The target, a DUF1488 domain-containing protein from Burkholderiaceae: MEVPDRAPAVSPDGRAVVFKLSARGRDVEGAVARAALEEHFWLPPDADAARTLKTFENGRNRIVAVAQRKLLARPDEPLWLTVNDFLTR

The starting binder, an antibody Fv: VH: QVQLVQSGAEVKKPGASVKVSCKASGYTFTSYYMNWMRQAPGQGLEWMGWIDAEDGKTTYADKFQGRVTFTLDTSISTAYMELSRLRSDDTAVYYCARDKPFIPLSMAYWGQGTLVTVSS VL: DVVMTQSPLSLPVTLGQPASISCRSSQSSLQELVYMYVHWYLQKPGQSPQLLIYLLSWRDSGVPDRFSGSGSGTDFTLKISRVEAEDVGVYYCMQVVNMRATFGQGTKLEIK

Predicted structure:
Amino acid sequence: MEVPDRAPAVSPDGRAVVFKLSARGRDVEGAVARAALEEHFWLPPDADAARTLKTFENGRNRIVAVAQRKLLARPDEPLWLTVNDFLTR
Amino acid sequence: QVQLVQSGAEVKKPGASVKVSCKASGYTFTSYYMNWMRQAPGQGLEWMGWIDAEDGKTTYADKFQGRVTFTLDTSISTAYMELSRLRSDDTAVYYCARDKPFIPLSMAYWGQGTLVTVSS
Amino acid sequence: DVVMTQSPLSLPVTLGQPASISCRSSQSSLQELVYMYVHWYLQKPGQSPQLLIYLLSWRDSGVPDRFSGSGSGTDFTLKISRVEAEDVGVYYCMQVVNMRATFGQGTKLEIK
């Protein structure tokens, strides 16, 4: 029917998934690079938008946790998650 | 604090060229697309294309392909739009606009506009 | 090429009353994720356009919650729950397809 208010979206250039993050009672927009989904969430390199969004949804909890930590560390920067943001330890 | 400041109004004759500047401040210039739009007097908005300030890649709307050129001077955080072989129906206000982070072509921040008048 | 058709083109409204602006895309609905790249702009008299709604329904920073966007497929709607005097101007929808943007014709909102 209609798109849910908090639905993520693949960017028009295909390079990111844009999402909302709830922090301190406010919504903050962020993005995760496609490369991070490929490297850390097993997204096939040739995956279409539907597969990309499914991969994002399957990894949402981890992506949000990383996003929340980065937002706390760099609150004045756009919330952009790259491959390096998902490195263990 | 993002600001886009455009060059002043221009009056041109048919057949001439015009180059409009858009000086950016308050952000990392090379991290965003820059879009160009125009608006003829009393008319709607028309998208002309974009340039990626990171690598200089451009896309032009089909209507302007072959007449418009977007360029950059990253040392002064400035984008340029040049339109050649001007016609009277190119009379318009020309705008530059920067996107939101991560959302290409969202056009969140606009310059003040530059009136270009083409008259014989 | 995509064509965005707005309706109405002229919208006189009484202060405090709701307003609704429709926008229809010629883009096929087979690419369901494409319709999310619909943005709405307001151009107040004598000003540059300003972003109101992006990604179909996301309000830009500072935009009052009386503005809402919705839609699906090829049909999109901007609603103003209670029109204020400061809402006067021309409203544009825009859709992004294949990294190309197309604006609607504009809807001029005026106070009766």

Numbering runs sequentially along each chain. Binder residues are marked VH or VL, and unmarked residues belong to the target.

The site spans the target's N-terminal loop from Met1 to Arg15, strand residues Val18 to Lys20 and Glu29 to Ala31, and a loop from Pro78 to Trp80. The VL CDRs follow the N-terminal loop, with CDR-L2 also reaching the strands, while CDR-H3 lies against the strands and both loops. Nothing here is measured in a laboratory: every structure and outcome is a computed prediction. Each mutant is made from, and compared with, the best design so far, called the incumbent.

Problem. What do VH A53P, VH M107F and VL L33Y together do to predicted affinity for the target?

Solution. Nothing meaningful; predicted affinity holds steady. Neither VH position makes a stable contact before or after. In CDR-L1, VL Leu33 only grazes Ala50, and the larger tyrosine finds no lasting partner. The starting design remains the incumbent.

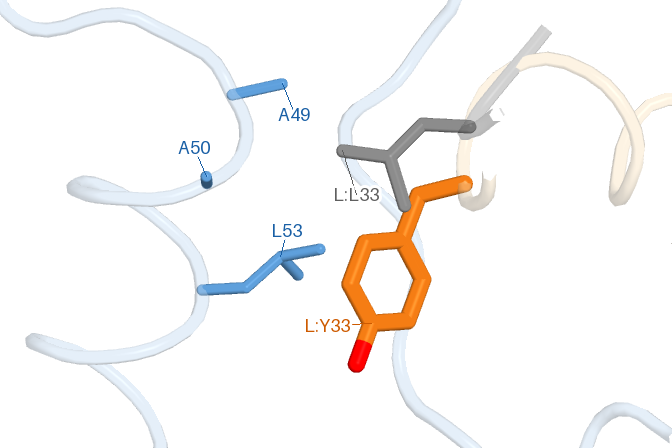
VL L33Y near Ala49, Ala50 and Leu53, with the old side chain gray, the new one orange and target residues blue. Each close-up shows one of several predicted models, with close polar atoms joined by dashes; a bond that most other predictions lack is treated as absent in the text.

Problem. Is the VL M36R mutant predicted to strengthen or weaken binding?

Solution. It is predicted to strengthen it. VL Met36, in CDR-L1, rests against Val3 and Ala9. Arginine keeps those contacts, adds Ala7, and hydrogen bonds to the backbone of Asp5 and Ala7. Its long stem can stand in for methionine while its guanidinium tip reaches the loop's carbonyl oxygens, which probably explains the gain. This mutant becomes the incumbent.

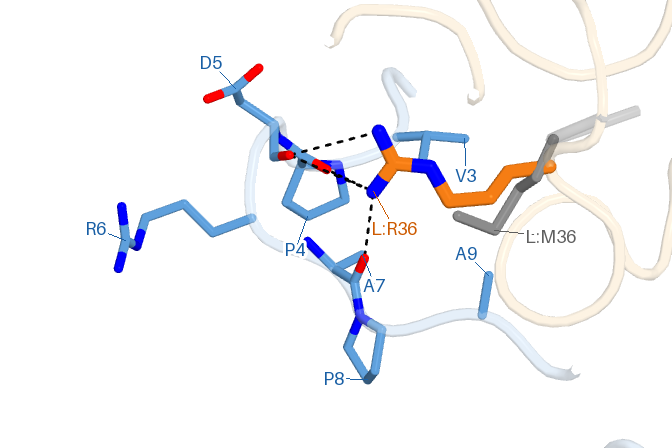
VL M36R beside the target loop from Val3 to Ala9.

Problem. If VL Q31D, L33K and R36M are made together, would you expect a stronger or weaker binder?

Solution. Weaker, by prediction. Returning to VL Met36 removes the backbone hydrogen bonds and leaves only the contact with Ala9. VL Lys33 loses leucine's light contacts with the N-terminal loop and Leu53, VL Ser57 loses a hydrogen bond to Asp5, and VL position 31 stays unengaged. Given the previous mutant, losing arginine is the likeliest cause, though the other mutations may contribute. The incumbent stays.

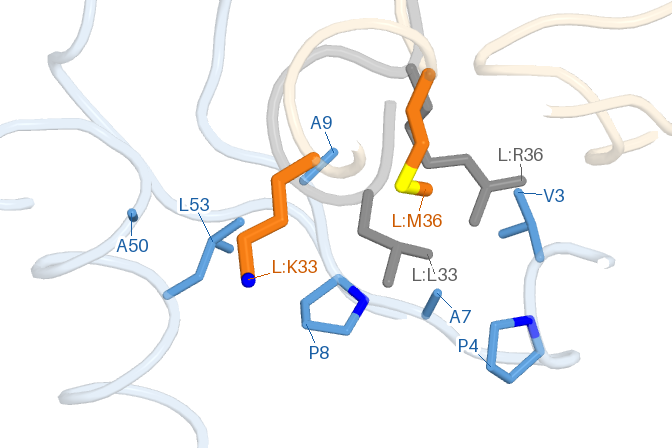
VL R36M and L33K with Val3, Ala7, Pro8, Ala9 and Leu53.

Problem. Say whether the combination of VH S31R, VH Y33N and VL L30P hurts or helps predicted binding.

Solution. Neither, so the incumbent is kept. VH position 31 and VL position 30 have no stable contacts in either form. In CDR-H1, VH Tyr33 hydrogen bonds to Asp13 and the shorter asparagine does not. Hydrogen bonds from VL Ser57 to Asp5 and VL Gly71 to Val3 also disappear, suggesting that these bonds are dispensable here.

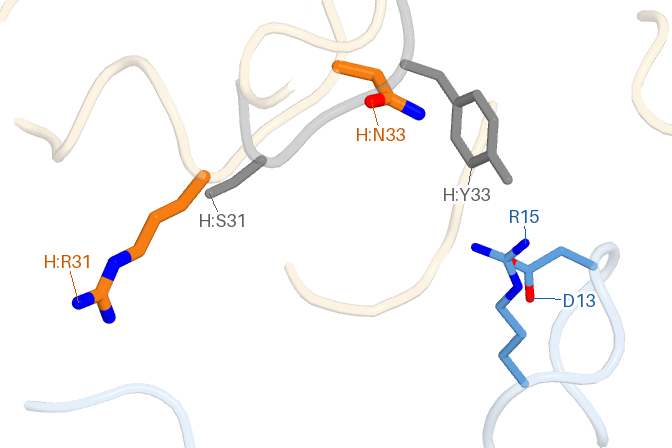
VH Y33N and S31R with Asp13 and Arg15.

Problem. Explain whether the VL W58D mutant gains or loses predicted affinity compared with the incumbent.

Solution. It loses predicted affinity and is set aside. VL Trp58, in CDR-L2, lies across Val18, Phe19, Lys20 and Glu29 and hydrogen bonds to the Asp5 backbone. Aspartate forms salt bridges with Arg6 and Lys20 but sits near the similarly charged Glu29. The binder shifts, taking VL Arg36 off Val3 and Ala9, and VL Leu56 off Val3. The salt bridges apparently cannot replace a broad ring covering the strands.

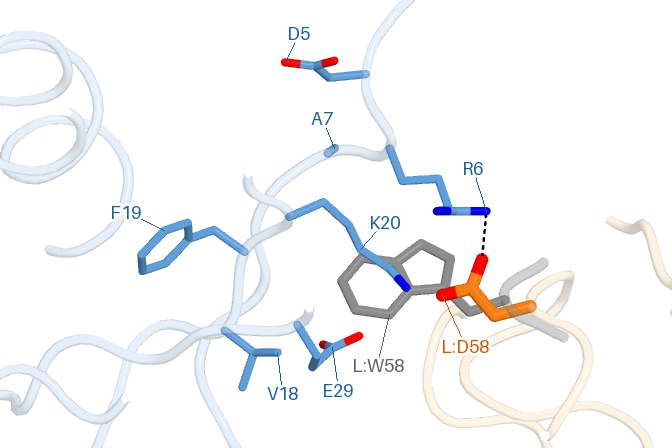
VL W58D among Asp5, Arg6, Val18, Phe19, Lys20 and Glu29.

Problem. What do VH S31R, VH M107F and VL N98Q together do to predicted affinity?

Solution. They raise it, and all three pass into the incumbent. These positions, in CDR-H1, CDR-H3 and CDR-L3 respectively, hold no stable contact before or after, so contacts do not explain the gain. Both VH mutations appear in earlier neutral mutants, but with different companions, so VL N98Q cannot be given the credit alone.

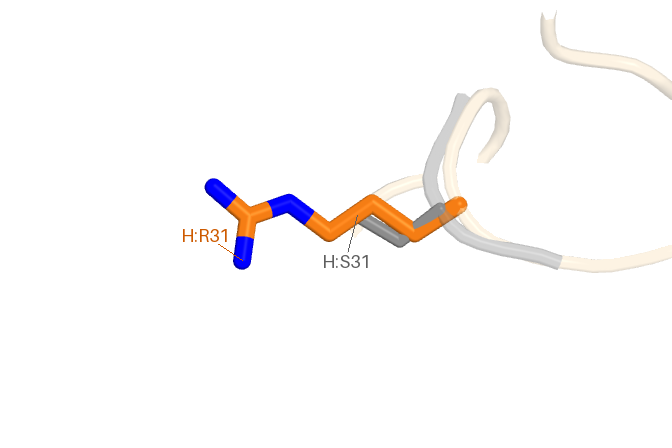
VH S31R, with no target residue near enough to draw.

Problem. Is the mutant carrying VL L33D, R36Y and L55V predicted to strengthen or weaken binding?

Solution. It is predicted to weaken it greatly. VL Arg36 bonds to the Asp5 backbone and rests on Ala7, whereas tyrosine holds nothing. VL Asp33 gives up a faint contact with Leu53, and VL position 55, in CDR-L2, goes from brushing Val18 to brushing Ala9. Losing arginine's hold on the loop is a plausible cause, although this mutant does not isolate it. The incumbent stands.

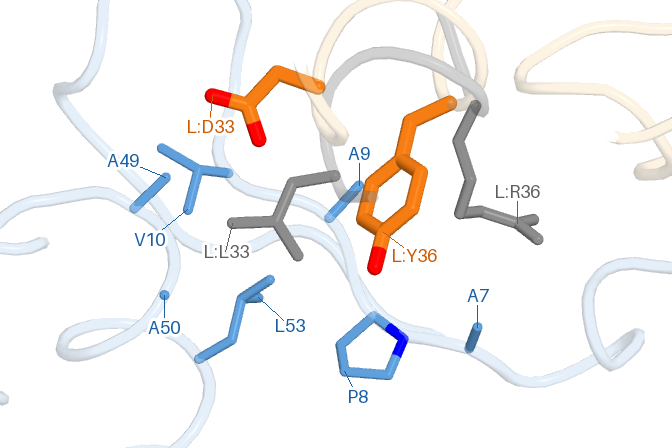
VL R36Y and L33D with Ala7 to Val10, Ala49, Ala50 and Leu53.

Problem. If VL V97I is made, would you expect a stronger or weaker binder?

Solution. Neither; predicted binding is comparable to before. This CDR-L3 position does not engage the target as valine or isoleucine, so the extra carbon seems to have nothing to act on. The incumbent keeps valine.

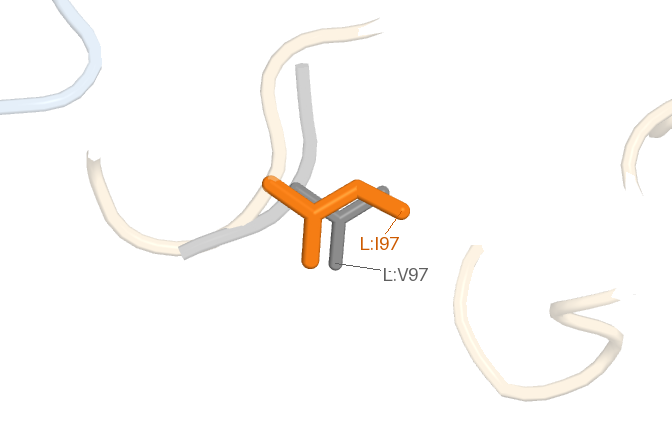
VL V97I, with no target residue within drawing range.

Problem. Say whether VH E54L hurts or helps predicted binding.

Solution. Neither. VH Glu54, in CDR-H2, forms a salt bridge with Arg15, and leucine offers no contact in its place. The bridge may be worth little overall, as often happens when water can solvate both charges nearly as well. The incumbent is unchanged.

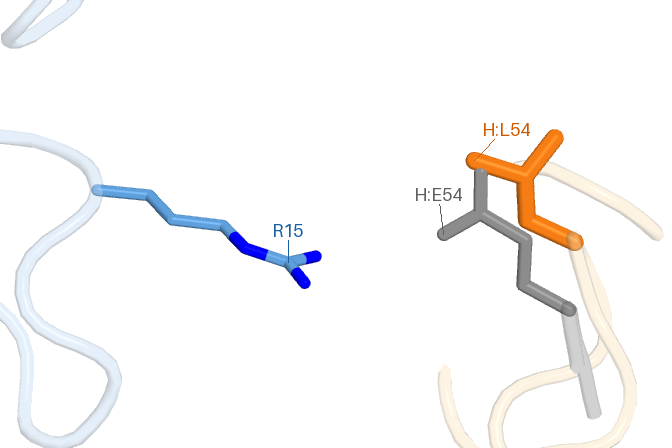
VH E54L beside Arg15.

Problem. Does the VL Y54R mutant gain or lose predicted affinity compared with the incumbent, and why?

Solution. It gains predicted affinity. The framework residue VL Tyr54 leans on Glu29 and hydrogen bonds to it, while arginine makes a salt bridge there. Matching this carboxylate with a positive charge probably accounts for the gain, which comes even though VH Ile103 loses contact with Val18. This mutant is now the incumbent.

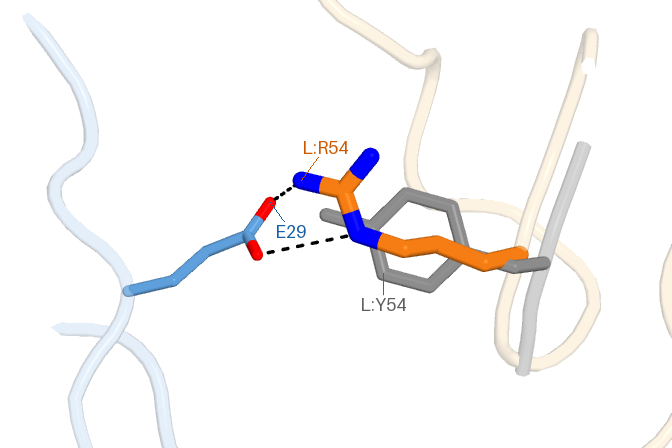
VL Y54R beside Glu29.

Problem. What do VH F102L, VL W58F and VL V96A together do to predicted affinity?

Solution. They lower it sharply, and none is kept. In the incumbent, VH Phe102 of CDR-H3 sits among Val18, Gly30, Ala31, Pro78 and Trp80, VL Trp58 covers the strands, and VL Val96 of CDR-L3 meets Pro12. The mutant cannot be placed reliably on the target, so its contacts are unknown. Each mutation shrinks a nonpolar side chain, and phenylalanine lacks the NH that tryptophan offers the Asp5 backbone. Poorer packing is a reasonable inference, but no single mutation can be blamed.

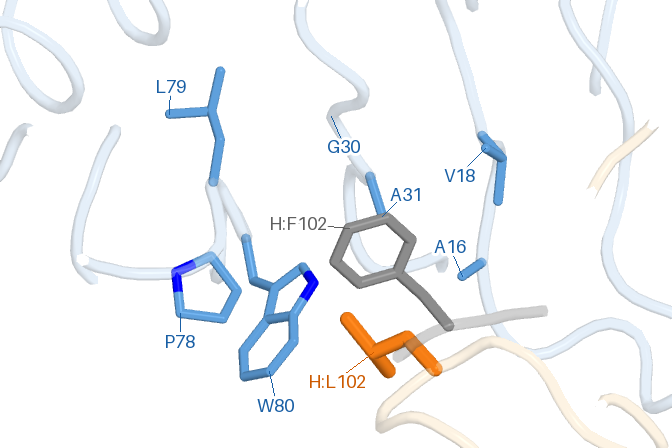
VH F102L with Val18, Gly30, Ala31 and Pro78 to Trp80.

Problem. Is the VL V34L mutant predicted to strengthen or weaken binding?

Solution. Neither; predicted binding stays about the same. Although it lies in CDR-L1, VL Val34 has no stable partner on the target, and the longer leucine gains none. The mutation is not carried forward.

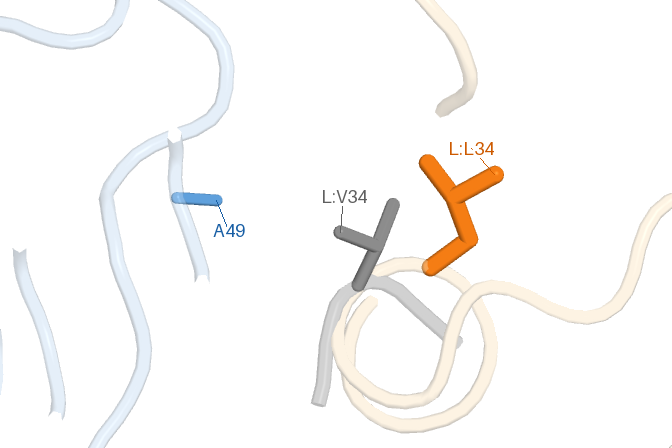
VL V34L near Ala49.

Problem. If VL W58L is made, would you expect a stronger or weaker binder?

Solution. Weaker, in the prediction. Leucine touches Lys20, Asp27 and Glu29 but loses tryptophan's contacts with Val18 and Phe19 and its hydrogen bond to the Asp5 backbone. Other contacts rearrange: Val3, for instance, loses VL Leu56 and VL Gly71 while gaining VL Glu32. With both aspartate and leucine falling short, this position seems to need the indole's breadth, its hydrogen bond, or both. The incumbent keeps tryptophan.

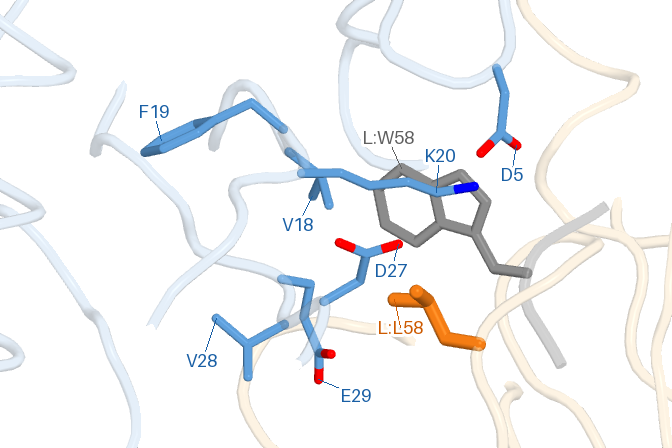
VL W58L with Asp5, Val18 to Lys20 and Asp27 to Glu29.

Problem. Say whether VL L33V hurts or helps predicted binding.

Solution. Neither. VL Leu33 rests on the helix residue Leu53, and valine touches Val10 and Ala49 as well. Either small nonpolar side chain seems adequate, and touching more residues need not mean a better fit. The incumbent stays.

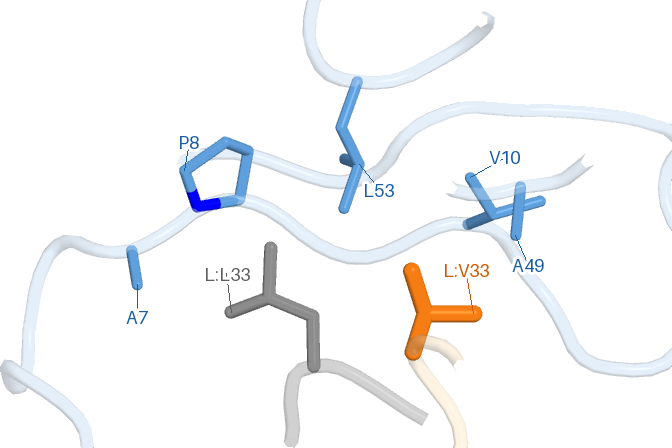
VL L33V with Val10, Ala49 and Leu53.

Problem. Explain whether the VL R36L mutant gains or loses predicted affinity compared with the incumbent.

Solution. It loses a great deal of predicted affinity. Leucine preserves the packing against Val3 and Ala9 but cannot make arginine's hydrogen bonds to the backbone of Pro4, Asp5 and Ala7. Elsewhere, VL Gly71 gains a hydrogen bond to Glu2 and VH Pro104 leaves Ser11. Because the local packing survives, the backbone bonds look like arginine's main contribution, consistent with the methionine and tyrosine mutants. Arginine is retained.

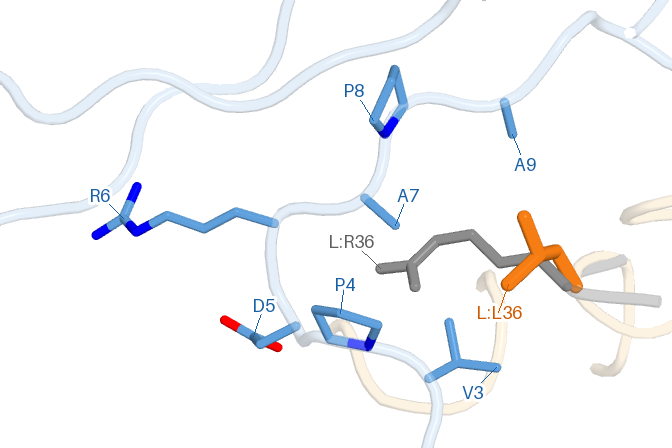
VL R36L along the target loop from Val3 to Ala9.

Problem. What does VL M99A do to predicted affinity?

Solution. It lowers it. VL Met99, in CDR-L3, lies against Pro12 and Asp13, whereas alanine scarcely reaches Pro12. VH Pro104 also loses contact with Ser11. A methyl group is probably too short to cover this part of the loop, and the incumbent keeps methionine.

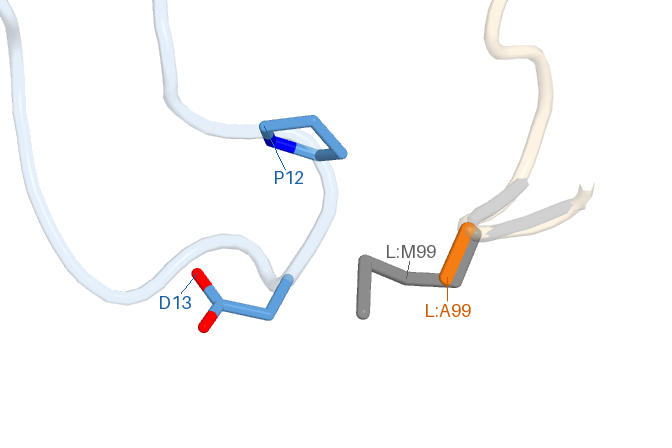
VL M99A beside Pro12 and Asp13.

Problem. Is the VL Y37V mutant predicted to strengthen or weaken binding?

Solution. Neither; predicted binding is about the same, and the incumbent stays. VL Tyr37, in CDR-L1, runs along Ala9 to Pro12 and hydrogen bonds to the backbone of Val10 and Ser11. Valine keeps only the Pro12 contact. VH Pro104 leaves Ser11, while VL Ser72 gains a hydrogen bond to the Met1 backbone. The contacts do not readily explain why so much can be lost without penalty.

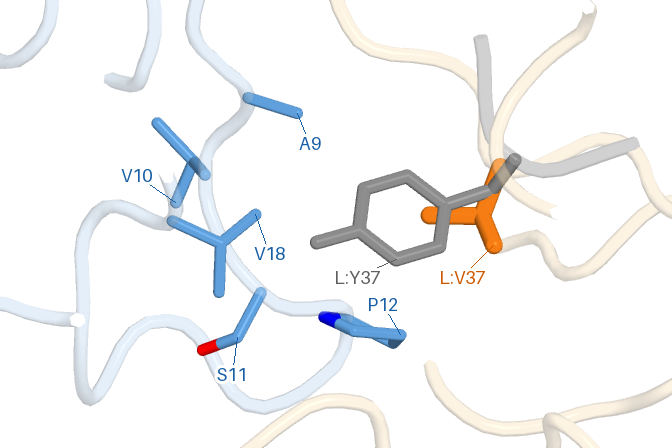
VL Y37V with Ala9 to Pro12 and Val18.

The best design overall carries VH S31R and M107F with VL M36R, Y54R and N98Q. It is predicted to bind far better than the starting design, and its interface is modelled with confidence.

Its sequence: VH: QVQLVQSGAEVKKPGASVKVSCKASGYTFTRYYMNWMRQAPGQGLEWMGWIDAEDGKTTYADKFQGRVTFTLDTSISTAYMELSRLRSDDTAVYYCARDKPFIPLSFAYWGQGTLVTVSS VL: DVVMTQSPLSLPVTLGQPASISCRSSQSSLQELVYRYVHWYLQKPGQSPQLLIRLLSWRDSGVPDRFSGSGSGTDFTLKISRVEAEDVGVYYCMQVVQMRATFGQGTKLEIK

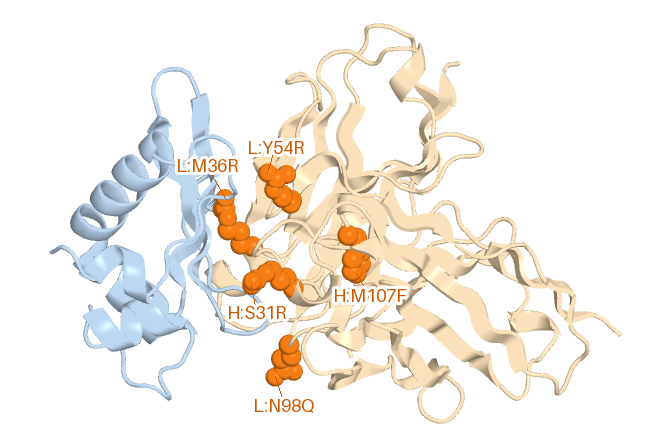
The whole final complex, with the target pale blue, the binder pale orange and side chains that differ from the start as orange spheres.

Against this target, the predictions favor a binder that hydrogen bonds to the backbone of the N-terminal loop while covering the neighboring strands. That means arginine at VL 36 for the backbone from Pro4 to Ala7, tryptophan at VL 58 across Val18 to Lys20, a positive arginine at VL 54 opposite Glu29, and a long nonpolar side chain such as methionine at VL 99 against Pro12. VH Phe102 and VL Val96 are sensible to keep, as are VH Arg31, VH Phe107 and VL Gln98, although the evidence for each comes only from combined mutations.

The predictions are more forgiving of the polar contacts made by VH Tyr33, VH Glu54 and VL Tyr37, and conservative changes at VL 33, 34 and 97 bring no clear gain. They disfavor trading VL Arg36 for a side chain that only packs, replacing VL Trp58 with a smaller aliphatic or acidic residue, cutting VL Met99 back to alanine, and shrinking several nonpolar contact residues at once.